# Tuning a minibinder against a Halomonas DUF192 protein

The target is a DUF192 domain-containing protein from Halomonas.

Target sequence: MGYKSGKIYNLNSNEVLFSQSVCPEGFLARLRGLQWRAELNEDQAWWFRSCNSVHTFGMKFSLDVIHLSDNGMIIKIDEHIKKRRISFSSKGSTVVEIKAGLAASKGLKCGIFLGWSNA

Starting binder: MSAYQSLESKTIGDRSYVALAYRLDDGKIAFIVAVSDPDGEVVDDEEVAIAESDDEIAEAMEKLKRAFEEFAQ

This is the structural model for those sequences.
């Protein structure tokens, strides 16, 4: 209805990292739908296609923000991002948002490749 | 909910300018232009519109586009 469900995996290992992930589709769905979601759990992520900039105005819970290049490589991670900030990467193509702390606990760092698979 | 995709973005020098929207506690949507330093800290912002209905949102998006062009110079 404006969202795709799927999984995010490590492309190098084929390990599933976030099995209950959401990829918003369409402009209005991105604007309306994501503001109403509950706090992310350890299996959940948001995958924003065609996106190199996110903001934390109105943020209710902490996140890690991961920027991917056009081939899925992690090029920047903003861990435990604070309220009222902008997270931007000029060469970014995709943003992945996860529960704060999971980037570190799952060993995610620049150079690792992530992929999306539809449910 | 938390981090949302910026609606527009532009870099001038070491600053990132964005047009953004987020939901207020009363359910209305605020439309903002903002600028951040290289660390992502917002150093200035301006509310452009607050909207609730689909028609108000469409009008706010037009106002936001014009405001962003003026703001990000």
């Amino acid at each position: 209805m404006g969202y795709k469900s799927g999984k995010i995996y490590n492309l190098n290992s084929n390990e599933v990292l976030f099995s209950q992930s959401v990829c918003p589709e369409g402009f209005l769905a991105r604007l309306r739908g994501l503001q109403w979601r509950a706090e992310l759990n350890e299996d959940q992520a948001w995958w924003f296609r065609s996106c190199n900039s996110v903001h934390t105005f109105g943020m209710k819970f902490s996140l890690d923000v991961i920027h991917l290049s056009d081939n899925g490589m992690i090029i920047k991670i903003d861990e435990h991002i604070k309220k009222r900030r902008i997270s931007f990467s000029s060469k970014g193509s995709t943003v992945v948002e996860i529960k704060a702390g999971l980037a570190a606990s799952k060993g995610l760092k620049c150079g690792i490749f992530l992929g999306w698979s539809n449910a | 909910m938390s981090a949302y995709q910026s609606l527009e973005s532009k870099t001038i020098g070491d600053r990132s300018y964005v047009a953004l929207a987020y939901r207020l506690d009363d359910g209305k949507i605020a439309f903002i232009v903002a600028v951040s330093d290289p660390d992502g800290e917002v150093v200035d912002d301006e509310e452009v519109a607050i909207a609730e209905s689909d028609d108000e949102i469409a009008e706010a998006m037009e106002k936001l586009k014009r405001a962003f062009e003026e703001f990000a110079q």

All structures and outcomes here come from a computer model rather than measurement, and real binding may differ.

1. Does Leu7Met/Asp54Asn gain or lose predicted affinity against the starting binder, our first working design? The binder's Leu7 rests on the target's Phe27, and its Asp54 forms a salt bridge with the target's Arg32. The prediction is neither gain nor loss, so the start stays. Met7 still meets Phe27, and Asn54 hydrogen-bonds to Arg32, suggesting that a neutral polar partner can serve that arginine.

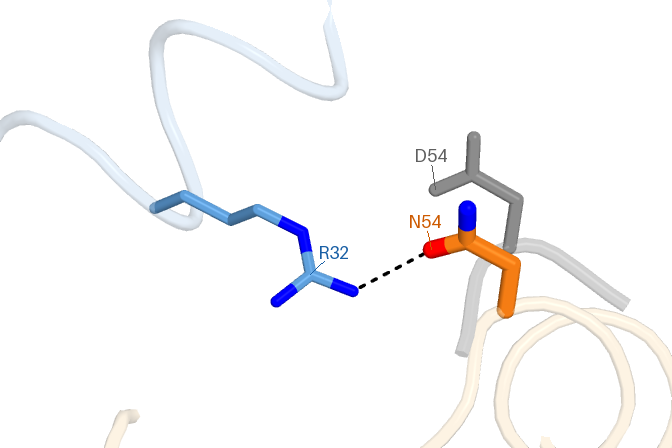
Asp54Asn beside the target's Arg32, with the old side chain in gray, the new one in orange and the target in blue. These views use one predicted model apiece and draw its polar contacts as dashes; the text follows the consensus of the predictions, so the two can differ.

2. If we introduce Leu7Arg/Arg23Trp/Ala34Lys, should we expect the binder to improve? Leu7 touches the target's Phe27, Arg23 lies against its Gln35 and Trp36, and Ala34 grazes its Phe57 and Ile86. No, expect a steep decline. The model cannot place this mutant reliably, leaving no contacts to interpret. Putting charges beside hydrophobic target residues may be part of the trouble.

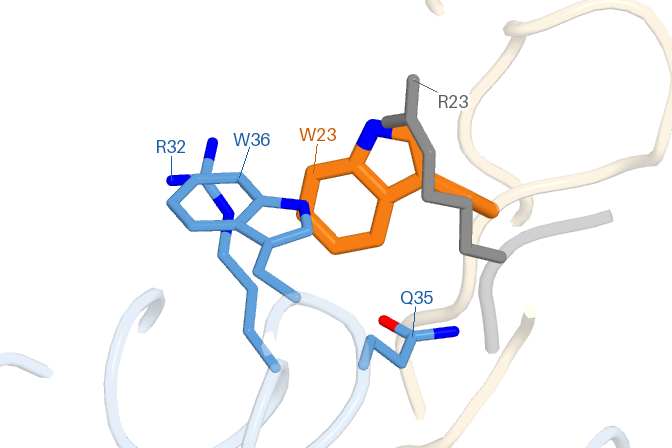
Arg23Trp with the target's Arg32, Gln35 and Trp36.

3. What is the expected outcome of Tyr4Gln/Arg23Pro? Tyr4 packs against the target's Leu34, Gln35 and His55, sharing a backbone hydrogen bond with His55, while Arg23 contacts Gln35 and Trp36. Binding is predicted to improve, and this becomes the working design. Gln4 keeps the His55 contacts and adds a hydrogen bond to the backbone of the target's Arg30, while Pro23 settles against Arg32. The slimmer glutamine may satisfy a polar group that the ring could not, though either swap could be responsible.

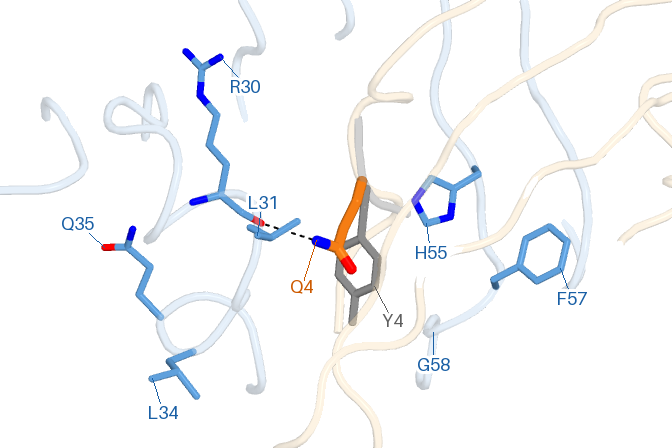
Tyr4Gln among the target's Arg30, Leu34, Gln35 and His55.

4. Which binds more strongly in the model, Ser2Gly/Gln5Pro or the working design? Ser2 leans on the target's Trp46, and Gln5 touches its Cys51 and hydrogen-bonds to Arg30 and the Ser50 backbone. The mutant appears stronger and is carried forward. Pro5 trades those bonds for packing on Arg30, Phe48 and Cys51, while Gly2 only brushes Trp46 and nearby residues. Proline may stiffen the binder's N-terminal loop in a useful shape, with glycine easing the fit.

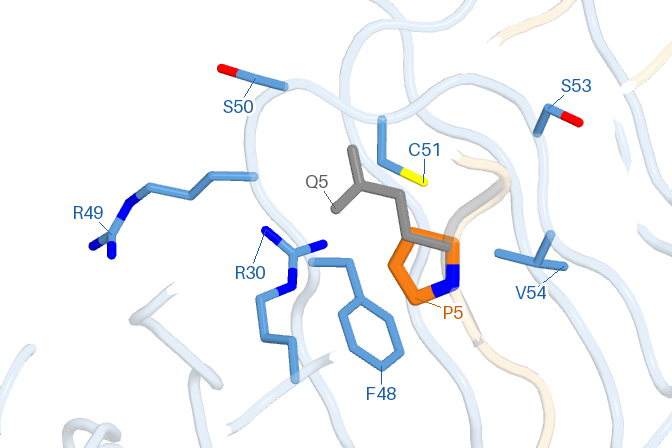
Gln5Pro near the target's Arg30, Phe48, Ser50 and Cys51.

5. Would Pro5Gln/Ile12Lys/Met61Lys be a gain or a loss? Pro5 sits on the target's Arg30, Phe48 and Cys51, Ile12 has no lasting contact, and Met61 rests on the target's Phe27. A predicted loss, so the working design stays. Gln5 recovers its hydrogen bonds but gives up Phe48, Lys12 makes no stable contact, and Lys61 still meets Phe27. Packing may matter more than hydrogen bonding at position 5, although the lysines could also carry a cost.

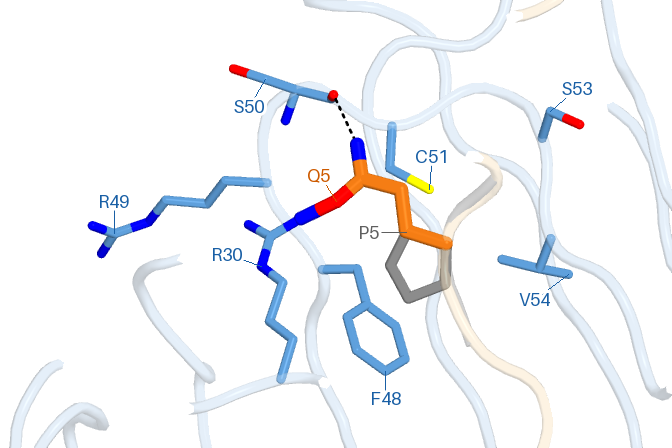
Pro5Gln with the target's Arg30, Phe48, Ser50 and Cys51.

6. Is Gln4Trp/Pro5Leu something I'd regret ordering? Gln4 hydrogen-bonds to the target's backbone at Arg30 and His55, and Pro5 packs on Arg30, Phe48 and Cys51. Probably, since predicted binding is far worse. Trp4 reaches Leu34 and Gln35 but loses the Arg30 bond, while Leu5 keeps proline's partners. The missing bond or a more flexible loop could explain the drop.

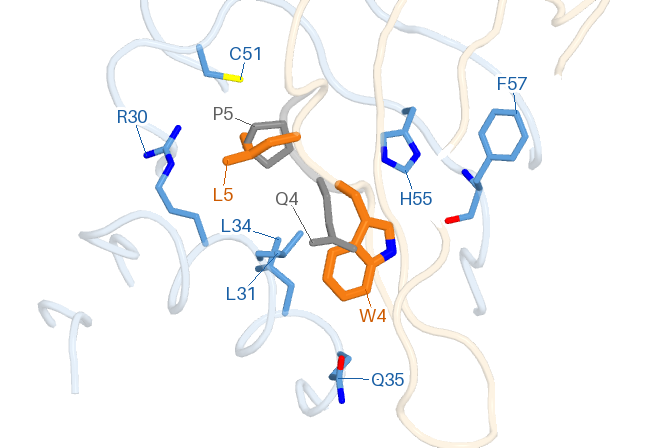
Gln4Trp/Pro5Leu beside the target's Arg30, Leu34, Cys51 and His55.

7. Does Ser9Met/Ser16Ala/Asp37Asn gain or lose affinity? Both serines skim the target's Phe88, with Ser9 also near its Asn52 and Ser53 and Ser16 near Ile86, while Asp37 has no regular partner. It gains predicted affinity and takes over as the working design. Met9 packs on Ser53 and Phe88, Ala16 and the binder's unchanged Thr11 also meet Phe88, and Asn37 grazes it. Nonpolar side chains probably cover this aromatic ring better than hydroxyls do, though no swap is tested alone.

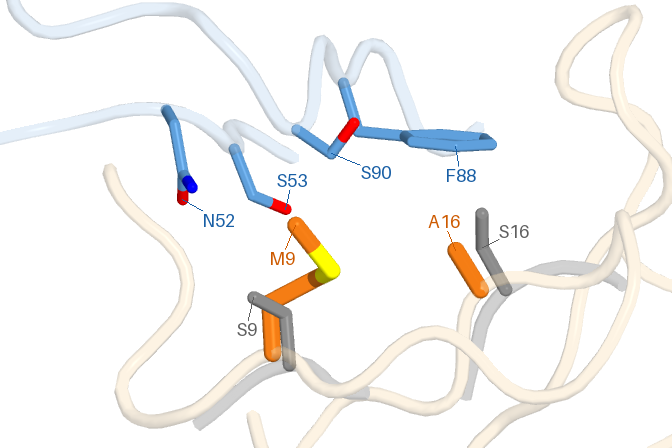
Ser9Met/Ser16Ala around the target's Ser53 and Phe88.

8. Should we expect Gln4Trp/Pro5Phe/Asp14Met to improve the binder? Gln4 holds the target's Arg30 and His55, Pro5 contacts Arg30, Phe48 and Cys51, and Asp14 just reaches Phe88. No, expect a large decline. Trp4 spreads over Arg30, Leu31, Leu34 and His55 but again lacks the Arg30 hydrogen bond. Phe5 loses Cys51, and Met14 finds no steady partner. Two large rings may distort the loop despite the added hydrophobic contact.

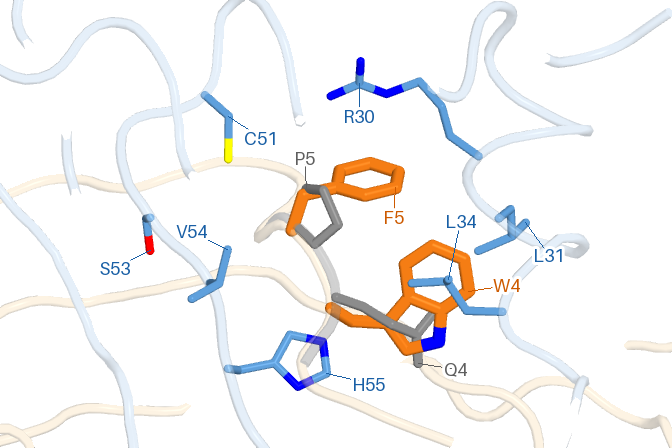
Gln4Trp/Pro5Phe among the target's Arg30, Leu31, Leu34 and His55.

9. What outcome is expected from Pro38Met/Ser53Asn? The binder's Pro38 lightly touches the target's Lys76 and Phe88, and the binder's Ser53 grazes the target's Arg32. Predicted binding is essentially unchanged, and neither swap is kept. Met38 packs on Phe88, Asn53 has no lasting contact, and the binder's Glu41 gains a salt bridge with the target's Arg85. Perhaps Phe88 is already covered well enough.

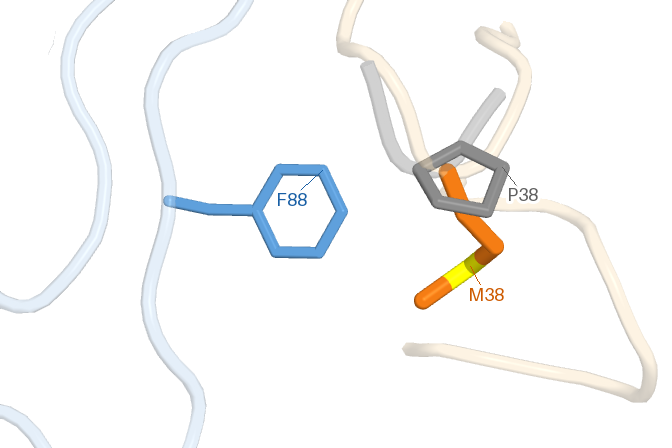
Pro38Met next to the target's Phe88.

10. How does Gly2Tyr/Tyr22Asp/Met61Ile rank against the working design? Gly2 brushes the target's Trp46, Leu63 and neighbors, Tyr22 lies on its Phe57 and Gly58, and Met61 meets its Phe27. The working design is predicted to bind more strongly. Tyr2 packs on Leu34, Trp46 and Leu63 and hydrogen-bonds to the Ala38 backbone. Asp22 keeps Phe57 and bonds to the Gly58 backbone, and Ile61 keeps Phe27. These contacts don't explain the decline, though losing glycine's flexibility or Tyr22's ring might.

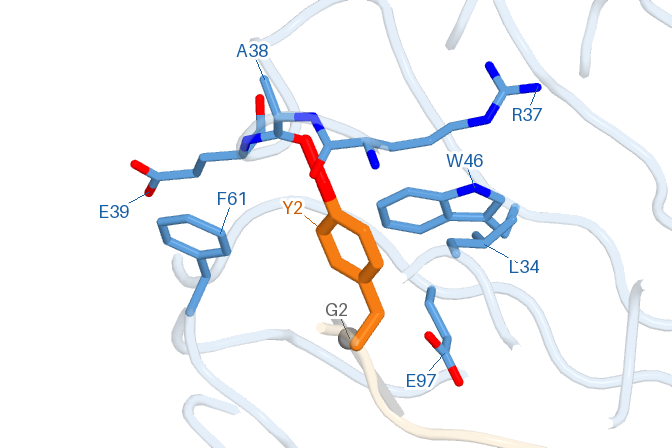
Gly2Tyr near the target's Leu34, Ala38 and Trp46.

11. Would Met1Arg/Thr11Ile/Ala16Val be a gain or a loss? Met1 touches the target's Gly58 and shares a backbone hydrogen bond with its Lys60, while Thr11 and Ala16 sit on Phe88. Neither, by the model's estimate, so the working design stands. Ile11 and Val16 both keep Phe88, which seems to accept somewhat larger nonpolar partners. Arg1 adds a backbone bond to the target's Arg37, but its positive charge near Lys60 may offset that.

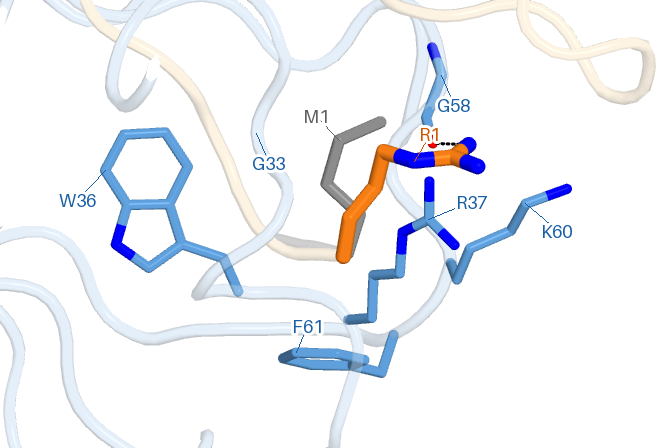
Met1Arg with the target's Arg37, Gly58 and Lys60.

12. Would I regret ordering Ile29Glu/Asn37Met? Ile29 packs on the target's Leu31 and Arg32, and Asn37 only skims Phe88. Probably, as predicted binding falls sharply and the model finds no dependable arrangement for the pair. Glutamate might look like a match for Arg32, but it would also put a charge against Leu31 and could unsettle the binder's own strand. Met37 cannot be ruled out.

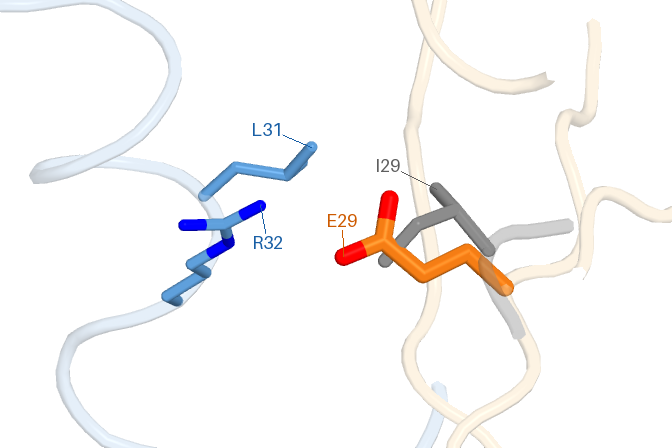
Ile29Glu beside the target's Leu31 and Arg32.

13. Does Pro5Phe/Ser6Thr gain or lose affinity? Pro5 rests on the target's Arg30, Phe48 and Cys51, and Ser6 hydrogen-bonds to the target's Ser53 through both backbone and side chain. It loses predicted affinity. Thr6 preserves those bonds and adds contact with Val54 and His55, while Phe5 keeps Arg30 but leaves Phe48 and Cys51 for Leu34. Losing proline is the likelier cause, since its other replacements also came with declines.

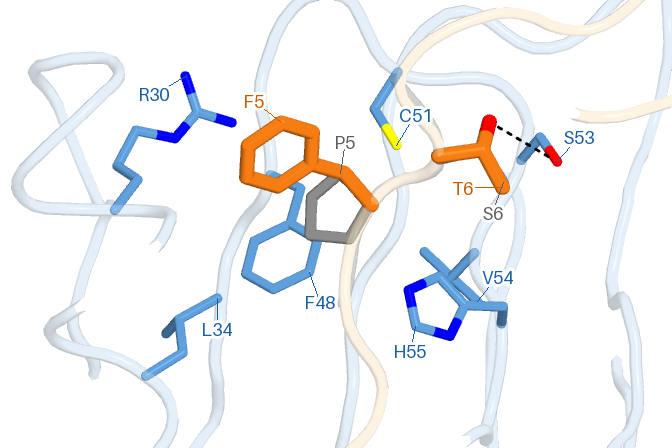
Pro5Phe/Ser6Thr with the target's Arg30, Leu34, Phe48 and Ser53.

14. If we introduce Ala3Tyr/Ser6Phe/Ala34Tyr, should the binder improve? Ala3 packs on the target's Val54 and bonds to Glu97 through its backbone, Ser6 bonds to the target's Ser53, and Ala34 grazes Phe57. No, expect a severe decline. The model gives no trustworthy complex. Three aromatic rings probably overfill spaces suited to small residues, and phenylalanine lacks serine's hydrogen-bonding hydroxyl.

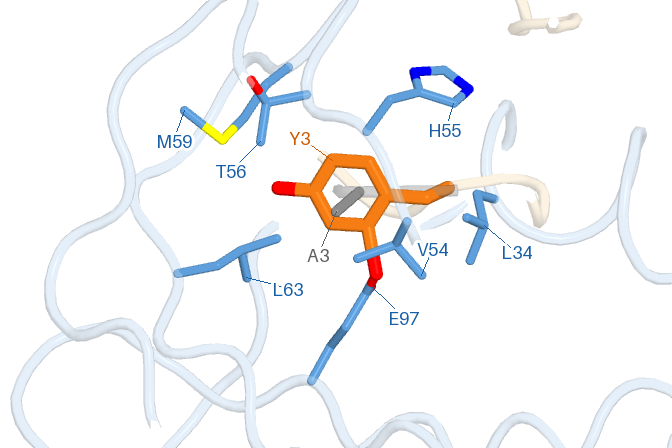
Ala3Tyr among the target's Val54, His55, Leu63 and Glu97.

15. What should we expect from Gly2Ser/Gln4Tyr/Met9Trp? Gly2 sits lightly by the target's Trp46, Gln4 bonds to its Arg30 and His55, and Met9 covers its Ser53 and Phe88. Predicted binding is greatly diminished. Ser2 hydrogen-bonds to Trp46, but Tyr4 loses the Arg30 bond, and Trp9 leaves Phe88 for Asn52 and Ser90 while keeping Ser53. The binder's Met1 also lets go of Gly58 and Lys60. Weakening several anchors together probably outweighs the new contacts.

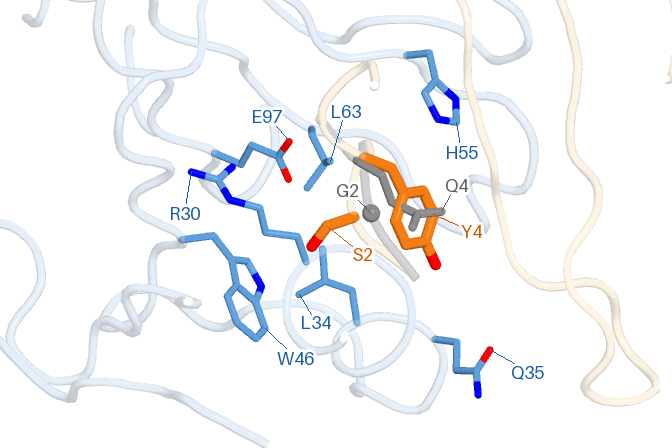
Gln4Tyr/Gly2Ser near the target's Arg30, Leu34, Trp46 and His55.

16. Which is stronger, Ala3Gly/Tyr22Ala/Asp45Val or the working design? Ala3 contacts the target's Val54 and Glu97, Tyr22 lies on Phe57 and Gly58, and Asp45 forms a salt bridge with Arg84. The working design comes out ahead in the prediction. Gly3 only brushes its surroundings, Ala22 keeps Phe57 but loses Gly58, and Val45 has no stable partner. Each swap removes an interaction, so the cost may be shared.

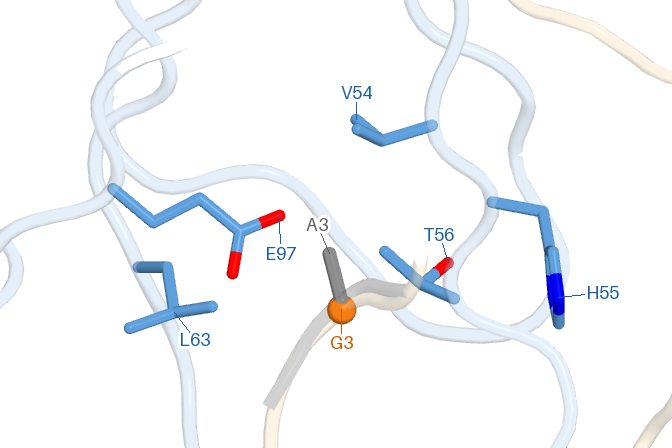
Ala3Gly with the target's Val54, Thr56 and Glu97.

17. Is Leu20Ser/Phe31Ile/Pro38Trp a gain or a loss? Leu20 packs on the target's His55 and Phe57, the binder's Phe31 grazes the target's Leu31, and Pro38 skims Lys76 and Phe88. A large predicted loss. Ser20 keeps only His55, Ile31 loses touch with the target, and Trp38 hardly reaches Phe88, which also loses the binder's Met9. Uncovering Phe57 is a plausible cause, and two smaller strand residues may also loosen the binder's fold.

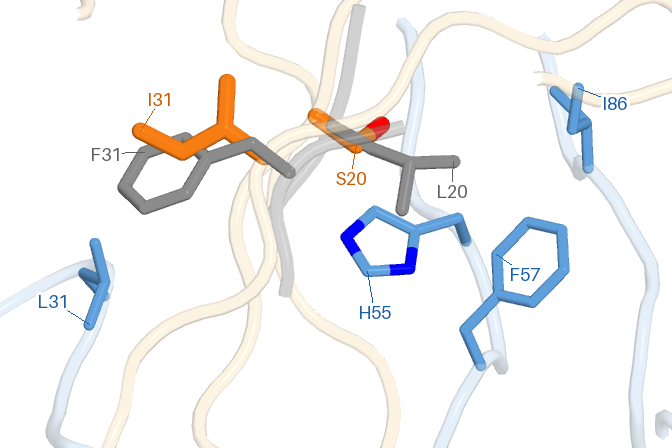
Leu20Ser/Phe31Ile beside the target's Leu31, His55 and Phe57.

18. Is Val42Thr/Asp45Lys an order I'd regret? Val42 nestles against the target's Phe57, Arg85 and Ile86, and Asp45 pairs with Arg84. Probably, because predicted binding gets worse. Thr42 exchanges its packing for a hydrogen bond to the Arg84 backbone, and Lys45 rests on Phe57 with no salt bridge. This patch seems to prefer a nonpolar residue alongside an acidic one.

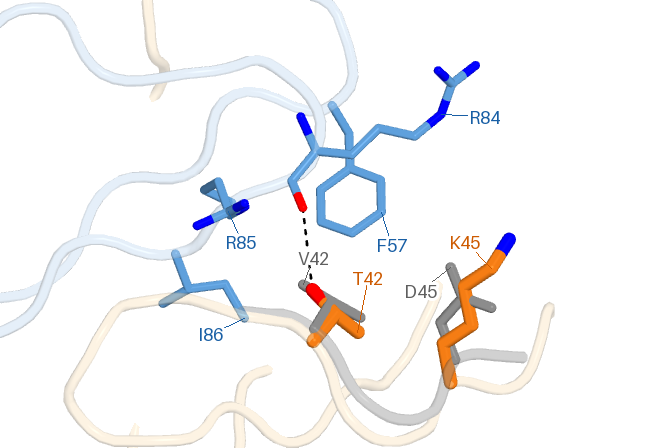
Val42Thr/Asp45Lys with the target's Phe57, Arg84, Arg85 and Ile86.

The best design overall is mutant 7, which carries Ser2Gly/Tyr4Gln/Gln5Pro/Ser9Met/Ser16Ala/Arg23Pro/Asp37Asn. It is predicted to bind far better than the start, with a confidently modelled interface.

Final binder: MGAQPSLEMKTIGDRAYVALAYPLDDGKIAFIVAVSNPDGEVVDDEEVAIAESDDEIAEAMEKLKRAFEEFAQ

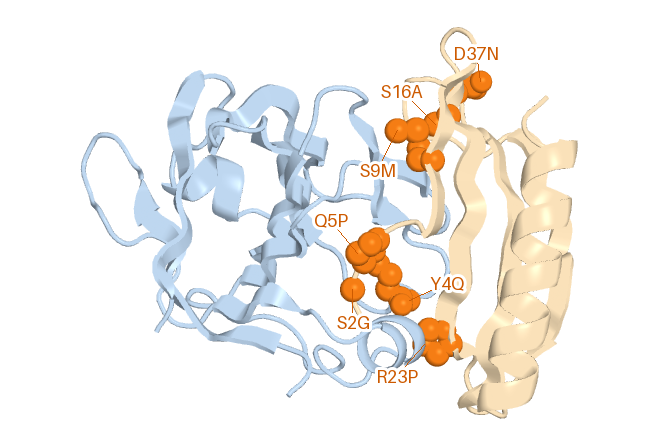
The whole final complex, with the target in pale blue, the binder in pale orange and side chains that differ from the start as orange spheres.

So what does this target want? Because the swaps came in groups, the lessons for single positions are inferences. The predictions favor a compact N-terminal loop on the binder: glycine at 2, alanine at 3 against the target's Val54, glutamine at 4 bonding to the Arg30 and His55 backbones, proline at 5 on Phe48 and Cys51, and a small hydroxyl side chain at 6 for Ser53.

They also favor covering the target's hydrophobic residues. The binder's Met9 and modest side chains at 11 and 16 surround Phe88, its Leu20, Tyr22 and Val42 cover Phe57, and its Ile29 meets Leu31. Among the charged contacts, the binder's Asp45 looks worth keeping for Arg84, while position 54 accepts aspartate or asparagine opposite Arg32.

The predictions argue against aromatic rings at binder positions 2 to 6, replacing Pro5, and putting polar or charged side chains at 20, 29 or 42. Extra contacts alone do not reliably improve predicted binding.